User: A tryptophan stands out in this site on formate hydrogenlyase from Clostridia. How does my 73-residue minibinder meet it?

Target: MPGKVKFFKLSKRFVDKKDVPAEVEQLKYYALAIGHHIGIVDCLSPVMTMEEKDYLEWISKFPPGKIRRKLEGLTKWGEIEINREHVALLVSTLSQAFPSFLPEEKEWANCLLKLLHSIQKEPAIYVVVRLSEENSDYCRQ

Starting binder: EEELLKIIDEALKGVKLSPKVRRALTRVFLRRVKEKGIEEGKKFLKIIRENKEKFEKARDEDDFFEFLEELNQ

Co-folded model of the target and the binder:
Amino acid sequence: MPGKVKFFKLSKRFVDKKDVPAEVEQLKYYALAIGHHIGIVDCLSPVMTMEEKDYLEWISKFPPGKIRRKLEGLTKWGEIEINREHVALLVSTLSQAFPSFLPEEKEWANCLLKLLHSIQKEPAIYVVVRLSEENSDYCRQ
Amino acid sequence: EEELLKIIDEALKGVKLSPKVRRALTRVFLRRVKEKGIEEGKKFLKIIRENKEKFEKARDEDDFFEFLEELNQ
């Protein structure tokens, strides 16, 4: 089954406040722990979705370097985080590669640039990029 | 799955990882078990334990993934 790549916009404010109700604290625990609880992120609406092969083709147009290696690592690690530490280099990398992008890839790049601007304005915001399989449902059989 | 988390805890007893690294490690482990079986997951944990001083220096998932790549993982 071909995988899907999903980008999620998240905020540490929802999970780091000490006076958060117990049910929200449990969600924060599950978002930080893995396994069954990876599904909590899958219940959120992604800001963009693409086929794994289209993601890899897009990323292959990025110049070689740390950003390209990080984004390529998604297929090996299954999930990667983009936060404030990545903003400056990722914006520069996207701007440099932008003329080589296909029209749909330009739409993805613009979406990602908006996310990066959000992180720059509010460092509590971060992005999770996740590779999920189409058949990762709850076993309806 | 709860049993898989216990396997991580036992294998990494005495290994002090940052919360960000622990989350990344857990995701990689569970994915490897799902894709390649429990024995490959256990081999992964053994590599972490055998290199604990390196992984204890990892501050986040970027460091963790870089260290894994240095070990051909």
């Amino acid at each position: 089954m071909p995988g899907k790549v999903k980008f999620f916009k998240l905020s540490k404010r929802f999970v780091d406040k000490k006076d958060v109700p117990a049910e929200v604290e449990q969600l924060k625990y599950y978002a930080l722990a893995i396994g069954h609880h990876i599904g909590i992120v899958d219940c959120l609406s992604p800001v963009m979705t693409m086929e794994e092969k289209d993601y890899l083709e897009w990323i292959s147009k990025f110049p070689p370097g740390k950003i390209r290696r990080k984004l390529e690592g998604l297929t090996k690690w299954g999930e990667i985080e983009i936060n404030r530490e990545h903003v400056a280099l990722l914006v520069s990398t996207l701007s440099q590669a932008f003329p080589s992008f296909l029209p749909e890839e330009k739409e993805w790049a613009n979406c990602l640039l908006k996310l990066l601007h959000s992180i720059q304005k509010e460092p509590a915001i971060y992005v999770v990029v996740r590779l999920s399989e189409e058949n990762s449902d709850y076993c309806r059989q | 799955e709860e049993e898989l988390l216990k396997i991580i805890d036992e294998a990494l007893k005495g290994v002090k990882l940052s919360p960000k690294v622990r989350r990344a490690l857990t995701r990689v482990f569970l994915r490897r078990v799902k894709e390649k079986g429990i024995e490959e997951g256990k081999k992964f944990l053994k590599i972490i334990r055998e290199n604990k001083e390196k992984f204890e220096k990892a501050r986040d998932e970027d460091d963790f993934f870089e260290f894994l790549e240095e070990l051909n993982q």

Expert: That is target W77, which lies against F65, L68 and E69 of the binder's fourth helix. The binder's second helix reaches target I34, G78 and E79. All structures and binding effects here are computed estimates, untested by experiment. Each variant is compared with the reference, the best design so far.

User: F65W/L68K replaces two binder residues resting on target W77. Is it predicted to be at least as good as the start?

Expert: No, it falls far short, and the model cannot place it reliably. Tryptophan may be too bulky, or lysine's charge unwelcome beside the target's ring.

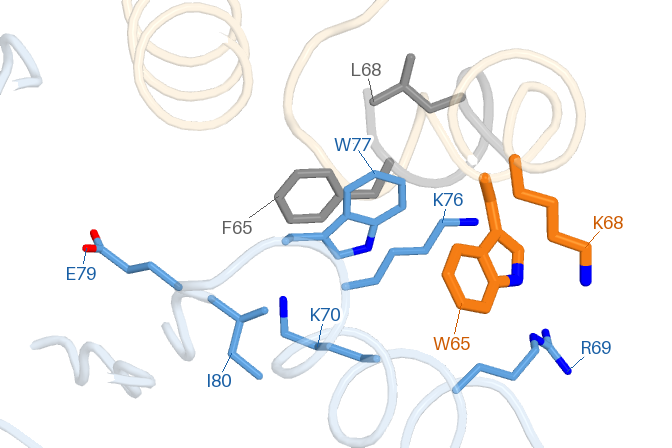
F65W/L68K overlaid on the earlier pose near target K76, W77 and E79, with old side chains gray, new ones orange and target residues blue. These views use one predicted model apiece and draw its polar contacts as dashes; the description keeps to bonds found in a majority of the models.

User: Binder L30 touches target I34, and L68 touches W77. What happens to affinity with L30F/L68E?

Expert: Predicted affinity falls. Both contacts persist, and E68 adds a salt bridge to target K76. Stripping water from that carboxylate, or fitting the larger F30, may cost more than the bridge returns.

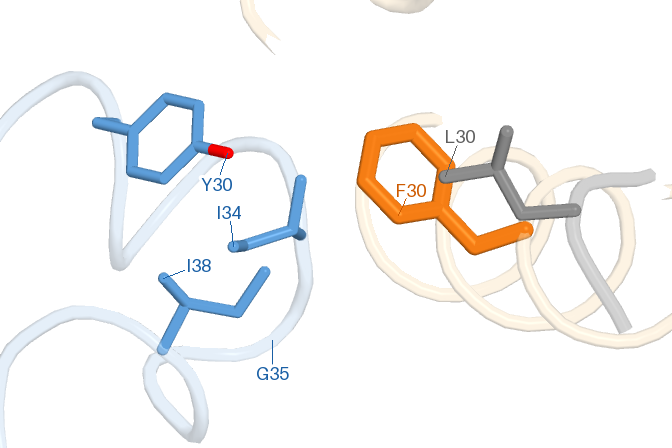
L30F near target Y30, I34 and I38.

User: Binder R23 grazes target I34, while F65 lies against W77. Is R23Y/F65Y likely to gain or lose affinity?

Expert: Likely to gain, and it becomes the reference. Y23 nestles against target Y29, L32, A33 and H36, hydrogen-bonding to H36 and E79. Y65 keeps W77 and bonds to the target's E79 backbone. Both tyrosines plausibly help by combining ring packing with a hydroxyl that finds a partner.

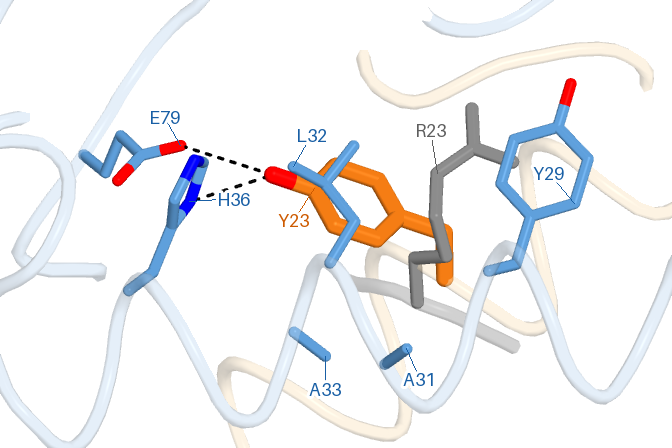
R23Y near target Y29, L32, A33, H36 and E79.

User: Binder K34 now touches target H37 and N135, while D62 forms a salt bridge with K70 and a hydrogen bond with H86. Is K34Y/D62Q a poorer binder?

Expert: Yes, it is predicted to be far poorer, and no dependable binding mode emerges. Removing the charge that pairs with target K70 is a plausible cause, though Y34 could contribute.

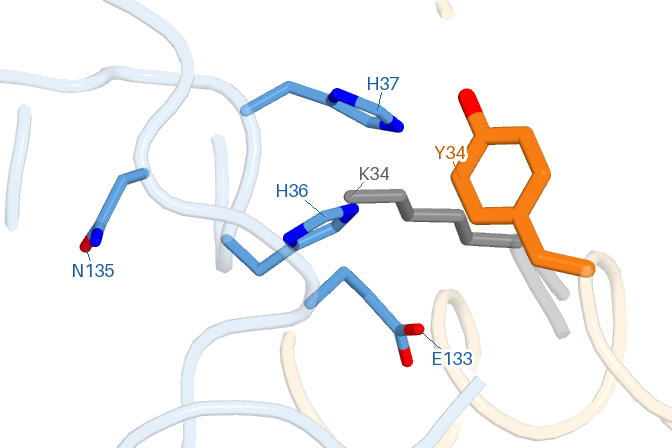
K34Y near target H37, E133 and N135.

User: K34M/L68A alters the same binder lysine and the leucine on target W77. Does it at least equal the reference?

Expert: Yes, it roughly matches it in the predictions, but is not carried forward. M34 keeps target H37, A68 still reaches W77, and binder V28 meets that ring too. Neither the lysine's charge nor the leucine's bulk seems essential.

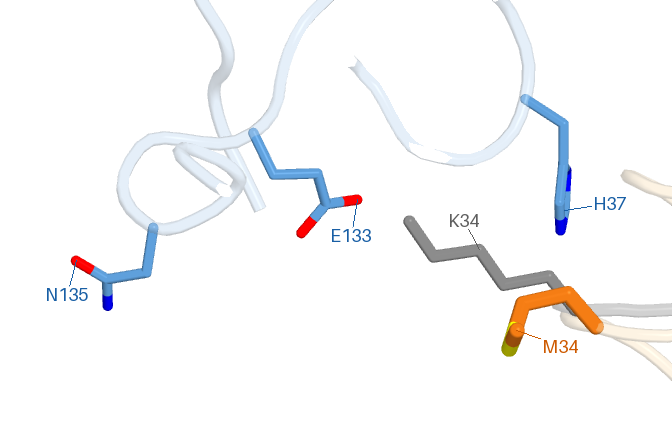
K34M near target H37, E133 and N135.

User: Binder K20 sits near the like-charged target K12, and Y23 bonds to H36 and E79. How does affinity respond to K20V/Y23L?

Expert: It is predicted to fall. V20 makes no lasting contact, and L23 touches only target A33. Losing tyrosine's ring and hydrogen bonds probably outweighs any relief from repulsion.

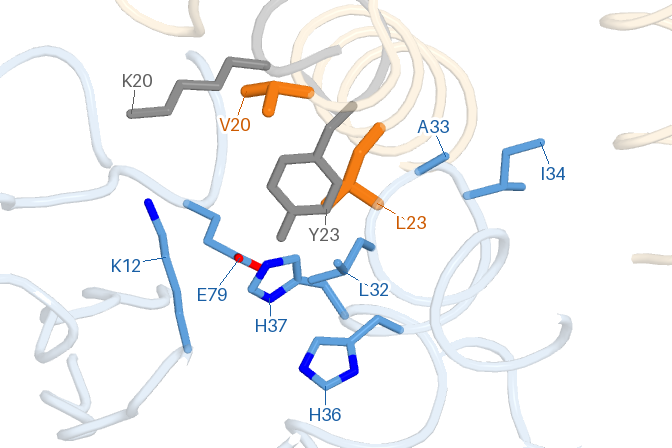
K20V/Y23L near target K12, A33, H36 and E79.

User: Binder loop residue L17 has no stable target contact, whereas D62 holds target K70 and H86. Assess L17N/D62Y.

Expert: It is expected to lose much affinity, and its placement is uncertain. Both variants replacing D62 fare badly, suggesting that the small acid matters, although N17 could disturb the binder's own fold.

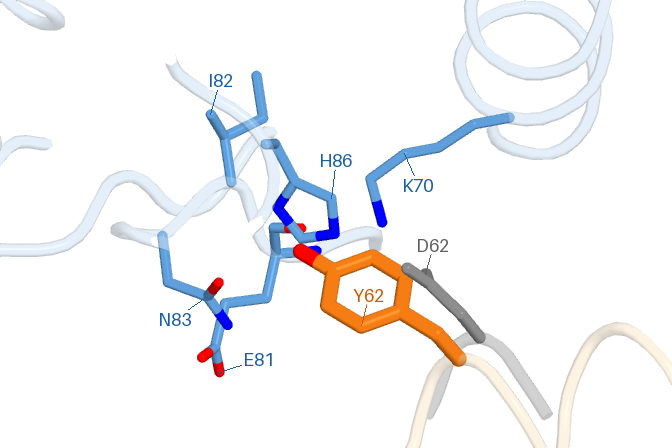
D62Y overlaid on the earlier pose near target K70 and H86.

User: Binder R31 touches target W77 and G78 and pairs with E133, while E69 rests on W77. Does R31F/E69D bind more poorly?

Expert: No, it is predicted to bind better and becomes the reference. F31 lies against target K76, W77, G78 and L131, and D69 forms a salt bridge with K76. Binder V28 also meets W77, and R27 bonds to the E79 backbone, though Y23 loses its packing against H36. The patch around target L131 may suit a nonpolar ring better than a charge, but either change could be responsible.

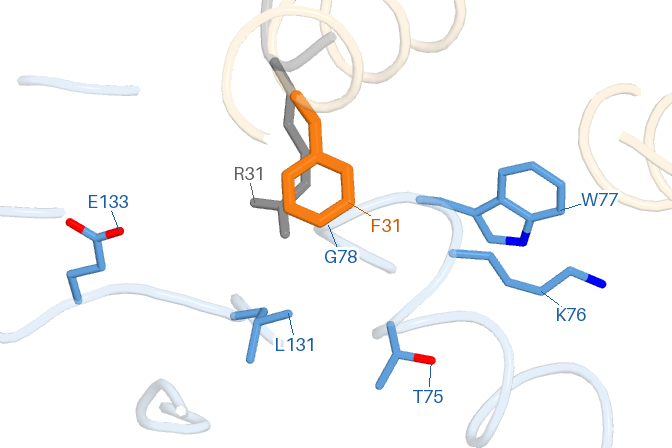
R31F near target K76, W77, G78 and L131.

User: Binder R27 holds target E79 through packing, a salt bridge and that backbone bond, and D69 pairs with K76. Does R27P/D69E clear the reference's bar?

Expert: No, its predicted binding falls far short. The binder shifts, and P27 merely touches target E79, while E69 keeps the K76 bridge. Proline is the likelier cause, since it removes the charge and tends to distort a helix.

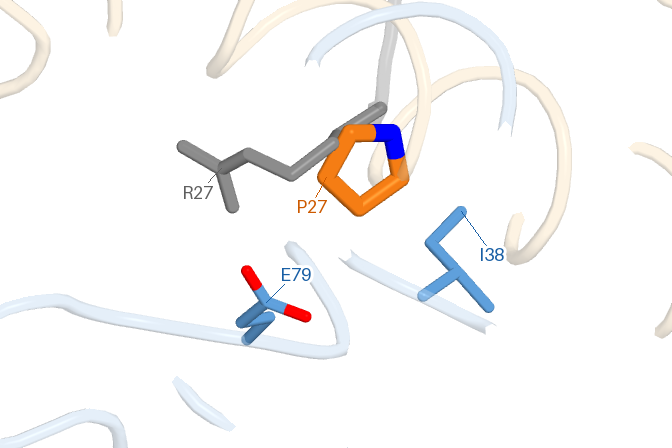
R27P near target I38 and E79.

User: Binder L5, in the first helix, touches target A31. What happens with L5P/D69G, which also removes the acid paired with target K76?

Expert: Predicted affinity holds about steady, and the reference stays. The binder shifts, P5 meets target K28 and A31, and G69 only brushes W77. The K76 bridge appears dispensable, and proline may be easier to accommodate near a helix's start.

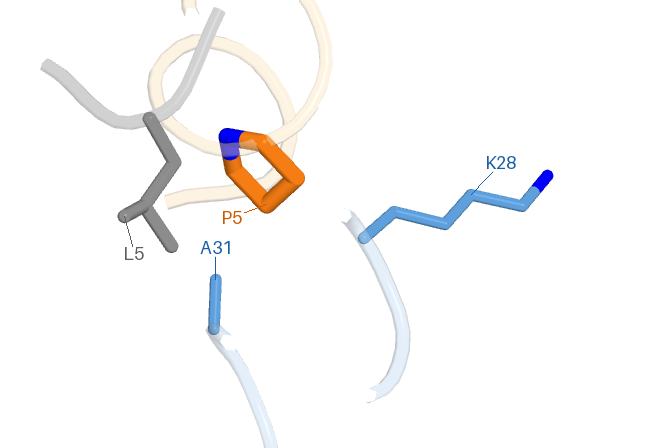
L5P near target K28 and A31.

User: Binder V28 touches target W77. E61 pairs with target K70, lies against I80 and the like-charged E81, and bonds to E81's backbone. Should V28N/E61R gain or lose affinity?

Expert: A large loss is predicted. N28 bonds to the target's W77 backbone and R61 pairs with E79, but binder R27 loses its backbone bond to E79. A polar residue may suit the tryptophan poorly, or R61 may compete with R27. New polar contacts need not repay the ones they displace.

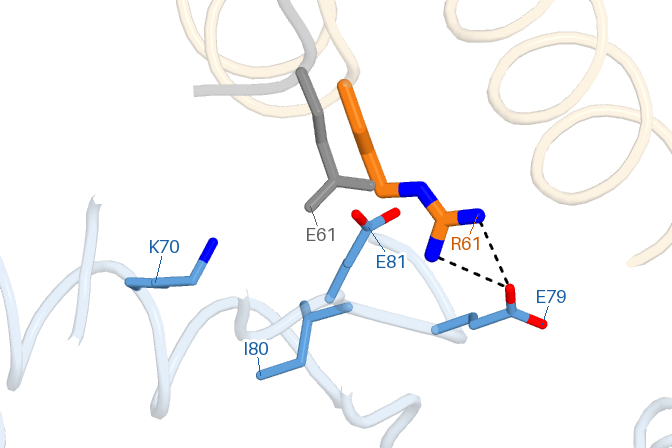
E61R near target K70, E79, I80 and E81.

User: E61Q/F64A replaces that same binder glutamate and a phenylalanine with no lasting target contact. Is it a poorer binder?

Expert: No, it is a better one by prediction and becomes the reference. Q61 keeps the packing against target I80 and E81 and the backbone bond, while A64 stays off the target. Removing repulsion from E81 may outweigh losing the K70 bridge and some of binder R27's contact with E79, though F64A's share is unknown.

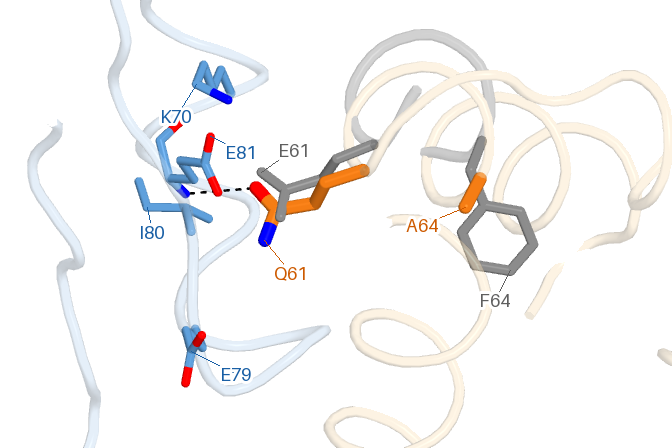
E61Q/F64A with target K70, I80 and E81.

User: Binder R32 skims target W77, and E35 sits near the like-charged E133. Is R32I/E35R at least as good as the reference?

Expert: No, it is predicted to fall short. R35 forms salt bridges with target E52 and E133 and touches L131, yet I32 makes no stable contact and binder D69 leaves W77. Replacing R32 may cost more than the bridges supply.

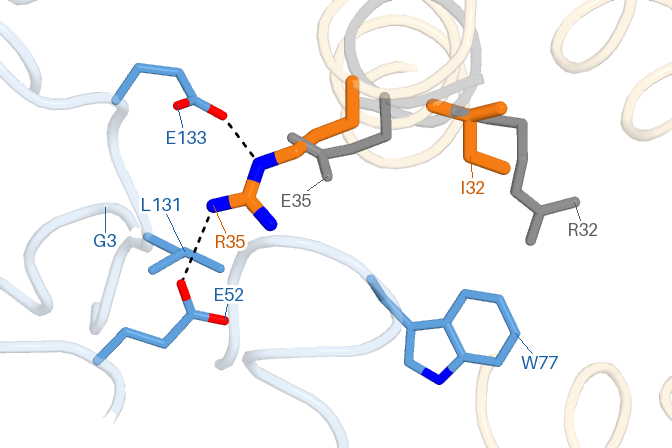
R32I/E35R with target E52, W77, L131 and E133.

User: What does E35R/K36R do to affinity? Binder E35 again starts beside target E133, and K36 has no regular target partner.

Expert: Computed affinity is about unchanged, so the reference stays. R35 again pairs with target E52 and E133, and R36 finds no partner. The bridges seem to add little, perhaps because water competes for these charges.

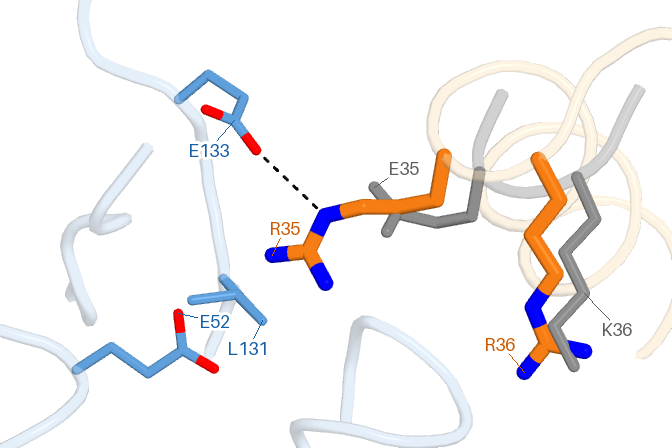
E35R/K36R with target E52, L131 and E133.

User: Assess R32I/K36R, where the only old contact is binder R32's light touch on target W77.

Expert: It is expected to lose a great deal of affinity. Neither new residue engages the target, the binder shifts, and its D69 again leaves W77. R32I is the common suspect, since E35R/K36R is tolerated. The contacts hardly explain so large a loss, but isoleucine's branching near the backbone may unsettle the helix.

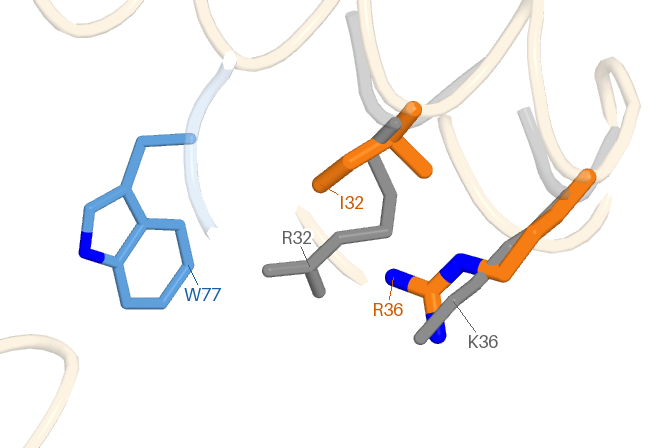
R32I/K36R with target W77.

User: Binder K20 is near target K12, and V28 rests against W77. Is K20N/V28M poorer than the reference?

Expert: Yes, far poorer in the predictions. N20 has no lasting contact. M28 still touches target W77, but binder Y23 loses its bond to E79 and F31 loses K76. The longer methionine may push its neighbors out of position.

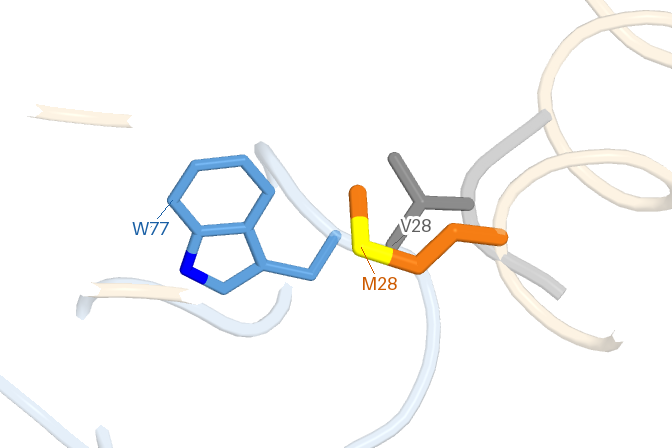
V28M near target W77.

User: Binder Y23 lies against target L32, A33 and H36 and bonds to H36 and E79, while V28 touches W77. Does Y23R/V28I measure up to the reference?

Expert: No, predicted binding is far weaker. R23 pairs with target E79 but loses the ring's packing, while I28 keeps W77. This fits a preference for tyrosine at 23, though extra bulk at 28 may also hurt.

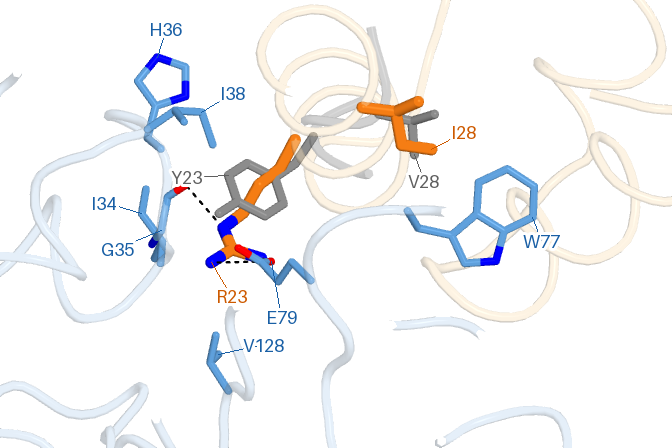
Y23R/V28I with target H36, W77 and E79.

User: Which design comes out best overall?

Expert: The one carrying R23Y/R31F/E61Q/F64A/F65Y/E69D. It is predicted to bind far better than the start, with a confidently modeled interface.

Final binder: EEELLKIIDEALKGVKLSPKVRYALTRVFLFRVKEKGIEEGKKFLKIIRENKEKFEKARDQDDAYEFLDELNQ

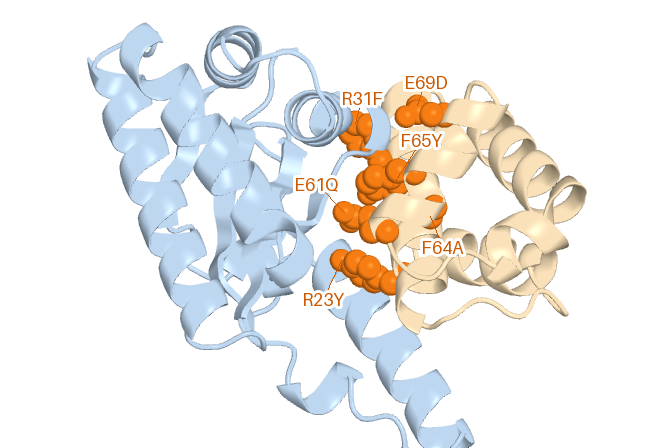
The final complex, with the target pale blue, the binder pale orange and side chains that differ from the start as orange spheres.

User: What does this target want from a binder?

Expert: The predictions favor surrounding target W77 with aromatic rings at binder positions 31 and 65 and a compact valine at 28. They favor tyrosine at 23, bonding to target H36 and E79, and at 65, reaching the E79 backbone. Charge appears most useful at binder R27 and D62, opposite target E79 and K70, while a neutral amide at 61 suits the acidic E81.

Binder positions 34, 35 and 69 look more forgiving, and 68 accepts alanine. The predictions argue against proline at 27, polar or larger residues at 28, isoleucine at 32, tryptophan at 65, charge at 68, and replacing Y23 or D62. Because the changes all come in pairs, each of these preferences remains an inference.